The target was a bacterial DUF6892 domain-containing protein.

Target sequence: MFNFFKRKRNKRFNQESHDKVKENQTVSEKKLDLENDETKVDSGQILHFDHLNFKLTVIQVLMYDLQVLKPSFDIYTFADQYSEEEIDTESMEVIRPALEYFEALSIPKKYAEEVKEIYMDGGNEIYMNIIPQWDGEDETFDLNELSLSELQQFPNLKESTILSSNFDSVKEIFDAAGIEVELL

Starting minibinder sequence: QKRKKGRSARARRQAAEHKIIFEELKPLYLYRRAALKEARRQGNDALVEILKRQAREEFRQLKKRLRELFAQ

Predicted structure:
Amino acid sequence: MFNFFKRKRNKRFNQESHDKVKENQTVSEKKLDLENDETKVDSGQILHFDHLNFKLTVIQVLMYDLQVLKPSFDIYTFADQYSEEEIDTESMEVIRPALEYFEALSIPKKYAEEVKEIYMDGGNEIYMNIIPQWDGEDETFDLNELSLSELQQFPNLKESTILSSNFDSVKEIFDAAGIEVELL
Amino acid sequence: QKRKKGRSARARRQAAEHKIIFEELKPLYLYRRAALKEARRQGNDALVEILKRQAREEFRQLKKRLRELFAQ
């Protein structure tokens, strides 16, 4: 069976995400009195992600399937409130401010146990809120890279159905985590 | 100027309809998802292919509804 996804834009998408993450590496020399508050630094309260497309699958589960991660993002509401520029909600391209919102979203670690299944589908809400007119003909959201460490954060994740143009490589990582995976 | 208020009213209608579309589709989506998993568990390759084709058709219909939402 054939997915009609083409891969033309995937490279640029991933590159931009990495560039933004690196900007905040300047370190303050001032070790503050509150730095010794070990509970703040040691919280590990936020899930880590190495790959945005994997983070988007987790957001789909928590924000749209289970509706436990609030508030829910809706592109029309977001665009109406966004004052820095006019957002084209009829776009066939990635809406950058929406993507940046999800990239920056902090997901509390307490939700990790709620993720029991990942199911990628071109019709998932998360994708329609980033590219409202997406035709599904490319690899924009394909799960082609994944780290074992970001996957192992989810102790109750038992099975996944994914969109991927690099399935054999990604499957090895799911197998190492003991998670069943199928190609959609 | 009054254009900003007209735009906000349009945005609220679009957000409401966007949400309704996904709320209407969610039960059908979950049904097909469960059916696909069961067909795979049974090794029923023919049914798996039918369900995959249905999923692609449903995605095409979703895109059509979203385009019509913007055309209104």

All structures here were generated by modelling, and every effect on binding was predicted from those models rather than measured.

## Variant 1: F59K

The first substitution was F59K, in the binder's second helix, and predicted affinity was lower than for the starting design. Phe59 had rested against the target's Met128 and the loop residues Gly122, Gly123, Asp135 and Gly136. With lysine there, the complex could not be modelled with confidence. Glycines leave the backbone exposed for a flat ring to lie on, and a flexible, charged chain may have been a poor replacement.

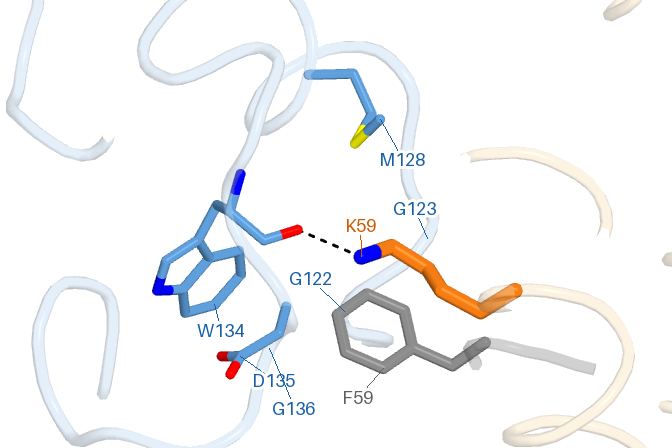
F59K near the target's Gly122, Gly123, Met128, Asp135 and Gly136, with the old side chain in gray, the new one in orange and target residues in blue. Each close-up shows one of several predicted models, with close polar atoms joined by dashes; the text counts only contacts that most of the models share.

## Variant 2: F59Y

At the same position, F59Y was computed to be unfavorable. Tyrosine kept the ring and added only a hydroxyl, yet again no reliable binding arrangement emerged. Both replacements brought a polar group to this glycine-rich patch, which suggested a preference for a wholly nonpolar side chain. The starting design remained the current lead.

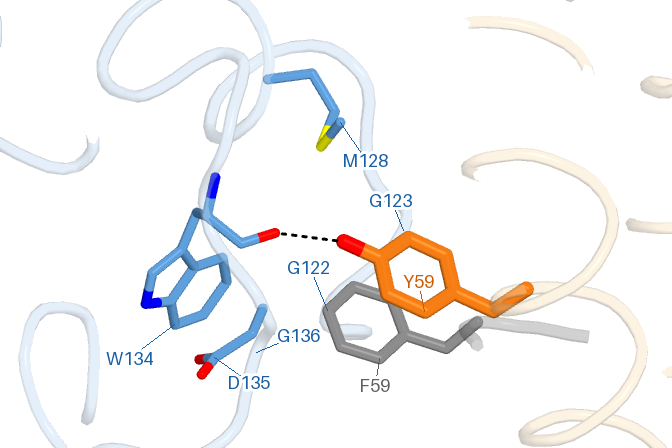
F59Y beside the target's Gly122, Gly123, Met128 and Trp134.

## Variant 3: L36F

Computed binding went down with L36F, in the first helix. Leu36 had only grazed the target's Tyr119 and Leu184. The phenylalanine settled against Leu184, and the binder's Arg40 gained a salt bridge to the target's Glu182. These added contacts did not account for the result, and leucine was retained.

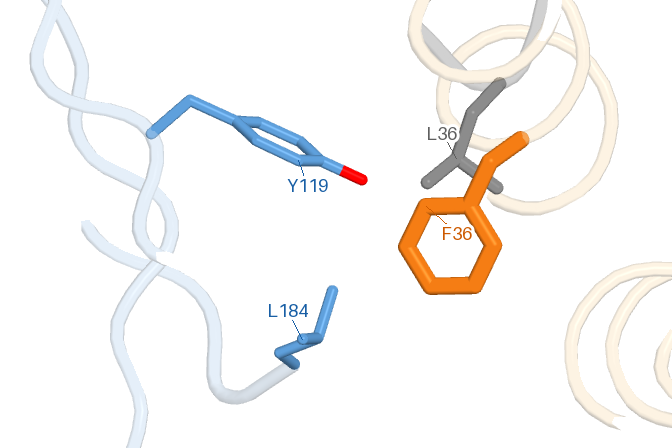
L36F with the target's Tyr119 and Leu184.

## Variant 4: A11L

Near the start of the first helix, A11L gave a large predicted gain. Ala11 had touched Asp80 on a target helix, and leucine reached both Asp80 and Ala79. Nearby, the binder's Arg7 came against the target's Glu86, Arg12 formed a salt bridge with Asp80, and Ala15 met Tyr76.

The longer nonpolar side chain probably covered surface that alanine could not reach, helping to seat this end of the binder. This variant became the current lead.

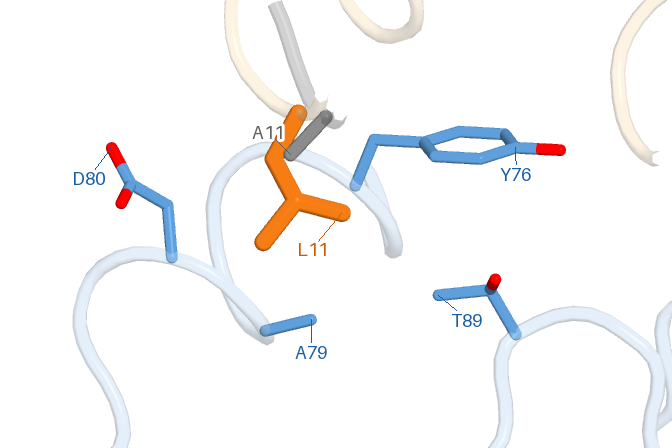
A11L among the target's Tyr76, Ala79, Asp80 and Thr89.

## Variant 5: K26R

K26R, midway along the first helix, left predicted affinity essentially unchanged. Lys26 had formed salt bridges with the target's Asp65 and Glu125. Arginine preserved them and added a hydrogen bond to the backbone of Tyr64. Elsewhere, the binder's Arg3 paired with Glu86 and Leu11 reached Tyr76, while Ala15 lost touch with Thr77. Either positive side chain appeared to satisfy this acidic site, and the current lead kept its lysine.

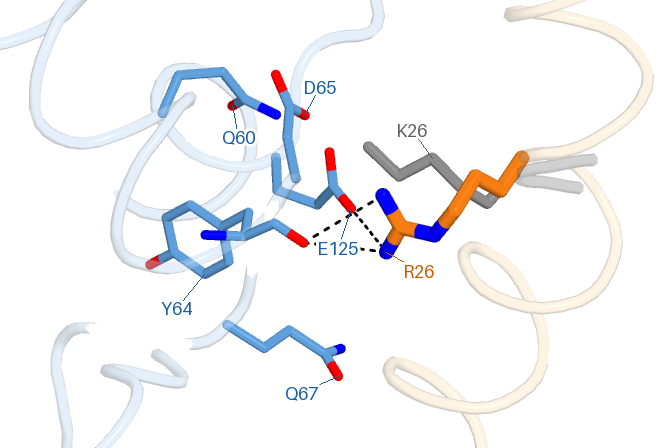
K26R with the target's Tyr64, Asp65 and Glu125.

## Variant 6: L36P

The substitution L36P was expected to hurt binding. Leucine's slight contact with the target's Tyr119 disappeared, and the binder shifted on the target. Its Ala15, Phe59 and Leu69 came away from Thr77, Asp135 and Tyr76, respectively.

Proline lacks the backbone hydrogen that a helix needs for its hydrogen bonding, so it may have distorted the first helix. Leucine, which suits helices well, stayed ahead of both replacements tried here.

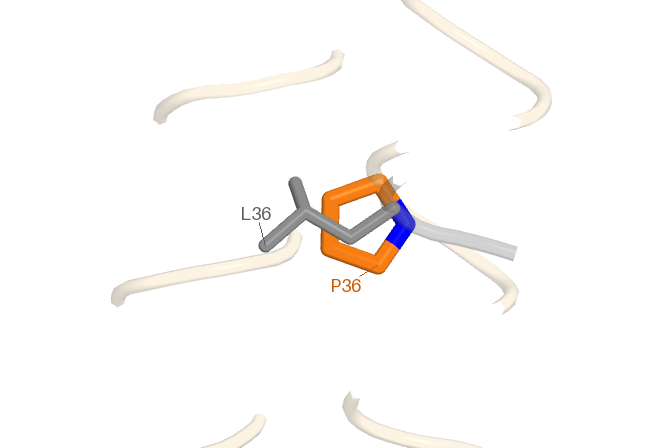
L36P, with the old binder overlaid on the new pose and no target residue near enough to be drawn.

## Variant 7: K52N

In the second helix, K52N made no appreciable difference to computed binding. Lys52 had merely brushed the target's Leu184, and the shorter, neutral asparagine made no lasting contact. That marginal touch seemed to contribute little. The substitution was not carried forward.

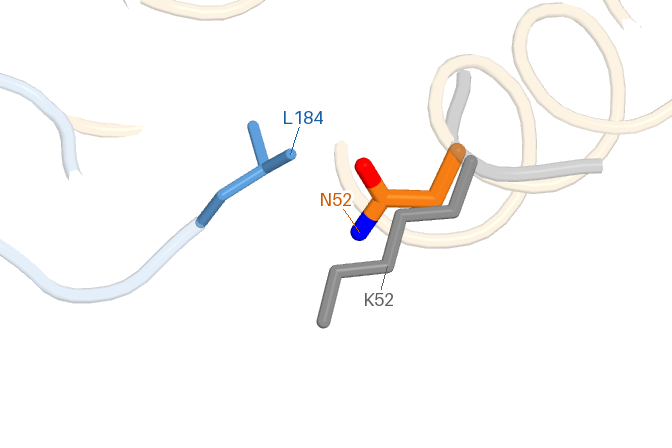
K52N near the target's Leu184.

## Variant 8: R32W

A large predicted loss followed R32W, in the first helix. Arg32 had been only lightly in touch with the target's Asp121, and tryptophan found no consistent partner. In the second helix, Leu69 lost the target's Tyr76 and Phe70 lost Glu90.

Removing a positive charge near an aspartate may have been costly, or the bulky ring may have disturbed how the helices sat. The faint original contact did not by itself explain so large an effect. Arginine stayed.

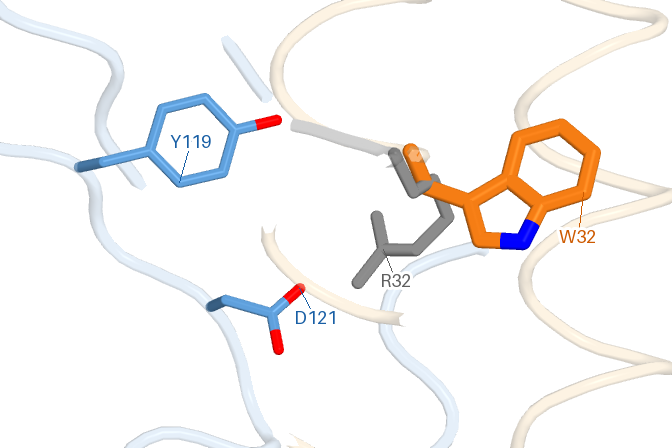
R32W near the target's Tyr119 and Asp121.

## Variant 9: L62M

L62M, in the second helix, was computed to be roughly neutral. Leu62 had lain against the target's Gly123, whereas methionine leaned on Met128. The binder's Phe59 also picked up Met128, but Leu69 lost Tyr76. One nonpolar side chain of similar size apparently served as well as the other, and the current lead was unchanged.

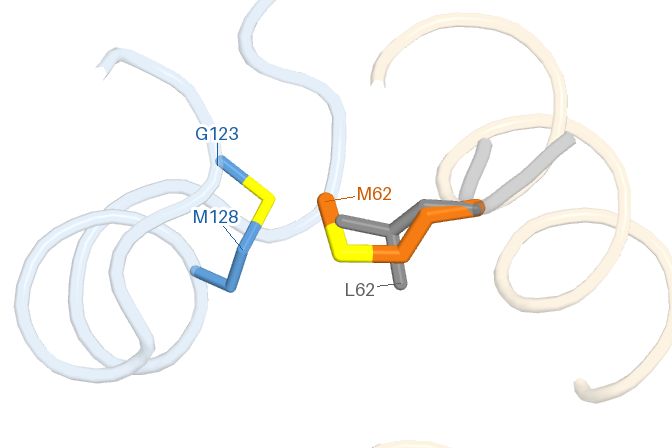
L62M with the target's Gly123 and Met128.

## Variant 10: L11F

With L11F, predicted affinity was lower than for the current lead. Phenylalanine retained leucine's contacts with the target's Ala79 and Asp80 and added Tyr76. However, the binder's Ala15 separated from Thr77, Leu69 from Tyr76, and Phe70 from Glu90.

Leucine had now outperformed both a smaller and a larger residue, suggesting a best size for this position. The rigid ring may have gained its extra contact at the expense of neighboring ones, and it was not kept.

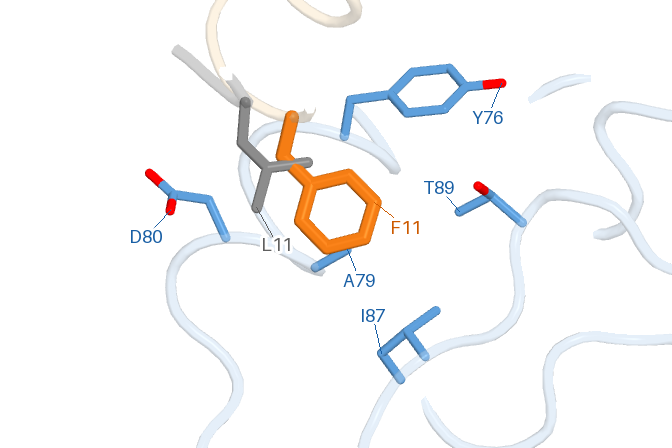
L11F among the target's Tyr76, Ala79, Asp80 and Ile87.

## Variant 11: Q14L

Computed binding stayed about level with Q14L, in the first helix. Glutamine and leucine both rested on the target's Tyr76, so this ring seemed to accept a polar or a nonpolar neighbor. The binder's Arg10 gained a salt bridge to Glu90 and Lys63 met Asp135, while Ala15 lost Tyr76 and Thr77, and Leu66 lost Met128. These changes may have offset one another. The current lead kept Gln14.

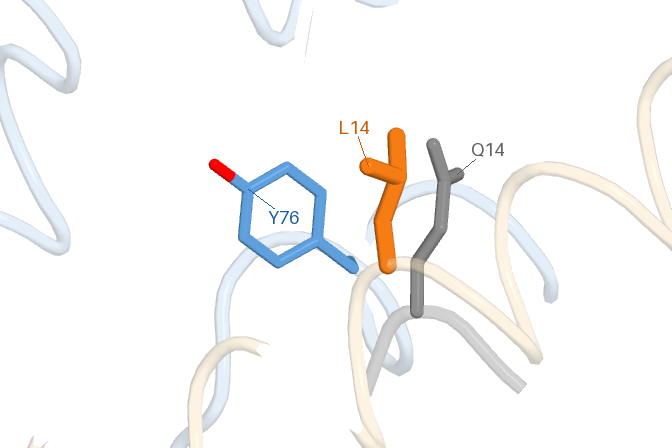
Q14L beside the target's Tyr76.

## Variant 12: Y29F

Y29F, in the first helix, was expected to help binding. Tyr29 had lain against the target's Tyr119 and Asp121 and hydrogen-bonded to Asn124. Phenylalanine, lacking the hydroxyl, kept no persistent contact with the target. Meanwhile, the binder's Lys26 nestled against Glu125 and Arg40 formed a salt bridge with Glu182, although Ala15 lost Thr77 and Arg33 lost its salt bridge to Glu117.

In this model, the binder's Arg33 lay against Tyr119, paired with Asp121 and hydrogen-bonded to Asn124, and Arg32 also paired with Asp121. Removing the hydroxyl may have left this polar patch to better-suited charged partners, though the contacts did not establish that. This variant, carrying A11L and Y29F, became the current lead.

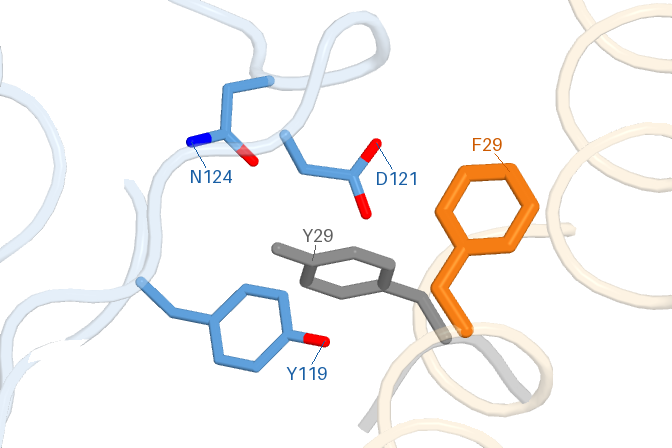
Y29F with the target's Tyr119, Asp121 and Asn124.

## Variant 13: I21M

For I21M, also in the first helix, computed binding went down. Neither isoleucine nor methionine held a contact with the target, yet the binder moved. Its Arg33 regained the target's Glu117, and Lys63 reached Gln133 and the backbone of Pro132. In exchange, Lys26 lay less closely against Glu125, Arg40 lost Glu182, and Leu69 lost Tyr76. The effect was presumably indirect, perhaps through the binder's own packing, and isoleucine was retained.

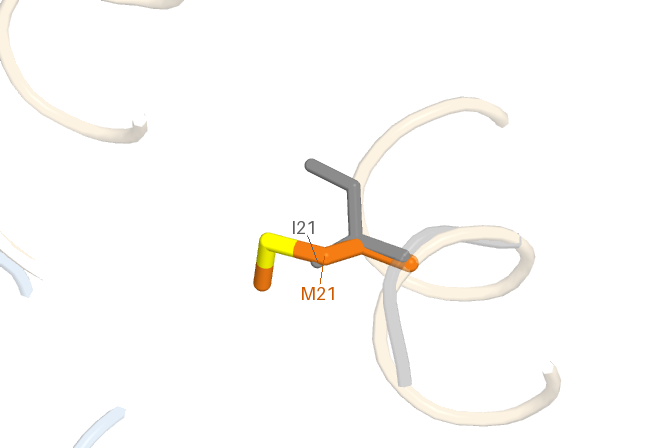
I21M, with no target residue close enough to be shown.

## Variant 14: L69A

Near the end of the second helix, L69A brought a predicted loss. Leu69 had leaned on the target's Tyr76, which alanine no longer reached. A new hydrogen bond from the binder's Lys63 to the backbone of the target's Pro132 apparently did not compensate. Covering the tyrosine ring seemed to need the longer nonpolar side chain, so leucine stayed.

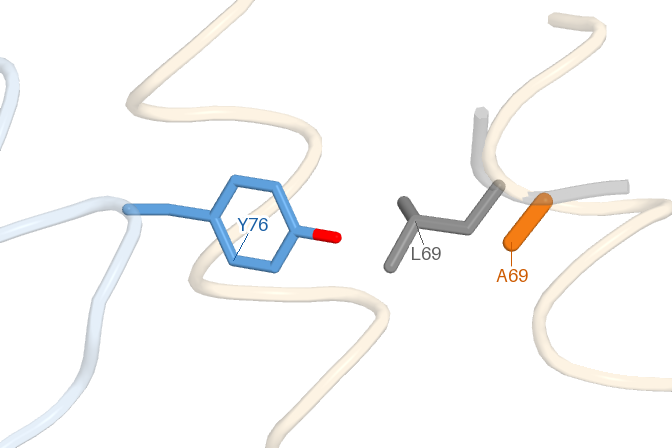
L69A beside the target's Tyr76.

## Variant 15: K26G

Predicted affinity was much lower with K26G. Glycine abolished the salt bridges from Lys26 to the target's Asp65 and Glu125, along with its packing against Glu125. The binder's Arg40 also lost Glu182, while Arg33 regained Glu117.

Because arginine had been tolerated here, the likeliest explanation was the loss of a long, positive side chain. Glycine may also have loosened the helix. The substitution was discarded.

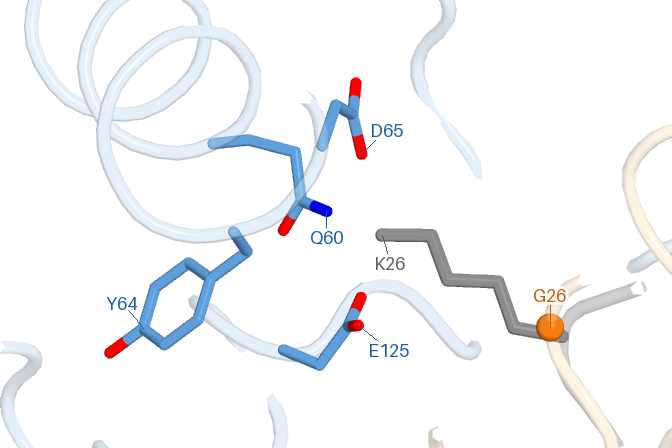
K26G with the target's Tyr64, Asp65 and Glu125.

## What the predictions favored

The best design overall was variant 12, combining A11L and Y29F. Its interface was modelled with confidence, and its predicted affinity was far higher than that of the starting design.

Final sequence: QKRKKGRSARLRRQAAEHKIIFEELKPLFLYRRAALKEARRQGNDALVEILKRQAREEFRQLKKRLRELFAQ

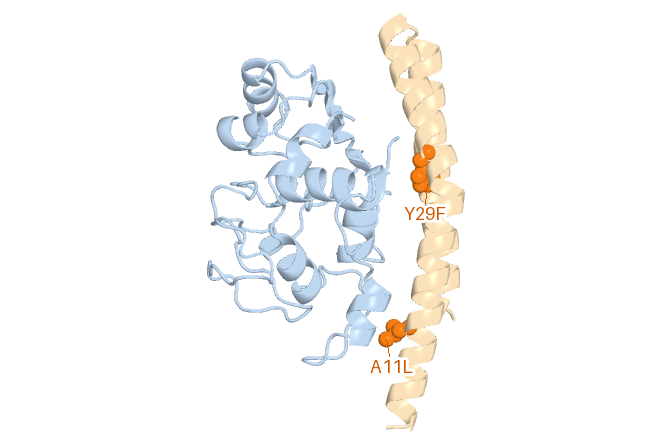
The whole final complex, with the target in pale blue, the binder in pale orange and the side chains that differ from the start as orange spheres.

The predictions favored well-sized nonpolar side chains at the target's packing sites. Leucine suited binder position 11, against Ala79 and Asp80, and position 69, against Tyr76. Phenylalanine was preferred at 59, over the glycine-rich loops, with leucine or methionine alongside at 62. The binder's His18 and Phe70 at Tyr76, and Phe22 and Leu66 at Met128, also contributed contacts but were never varied.

Positive charge suited the target's acidic surface. Position 26 called for lysine or arginine facing Asp65 and Glu125, and arginine was preferred to tryptophan at 32, near Asp121, with phenylalanine rather than tyrosine nearby at 29. The binder's Arg7, Arg12, Arg33, Lys37 and Arg40 supplied further salt bridges, though their importance was untested. Positions 14 and 52 tolerated the substitutions tried.

The predictions argued against polar groups at 59, phenylalanine at 11 or 36, proline at 36, methionine at 21, and trimming away the side chains at 26 or 69. They favored a binder whose nonpolar side chains fitted without crowding and whose positive charges reached the target's acidic residues.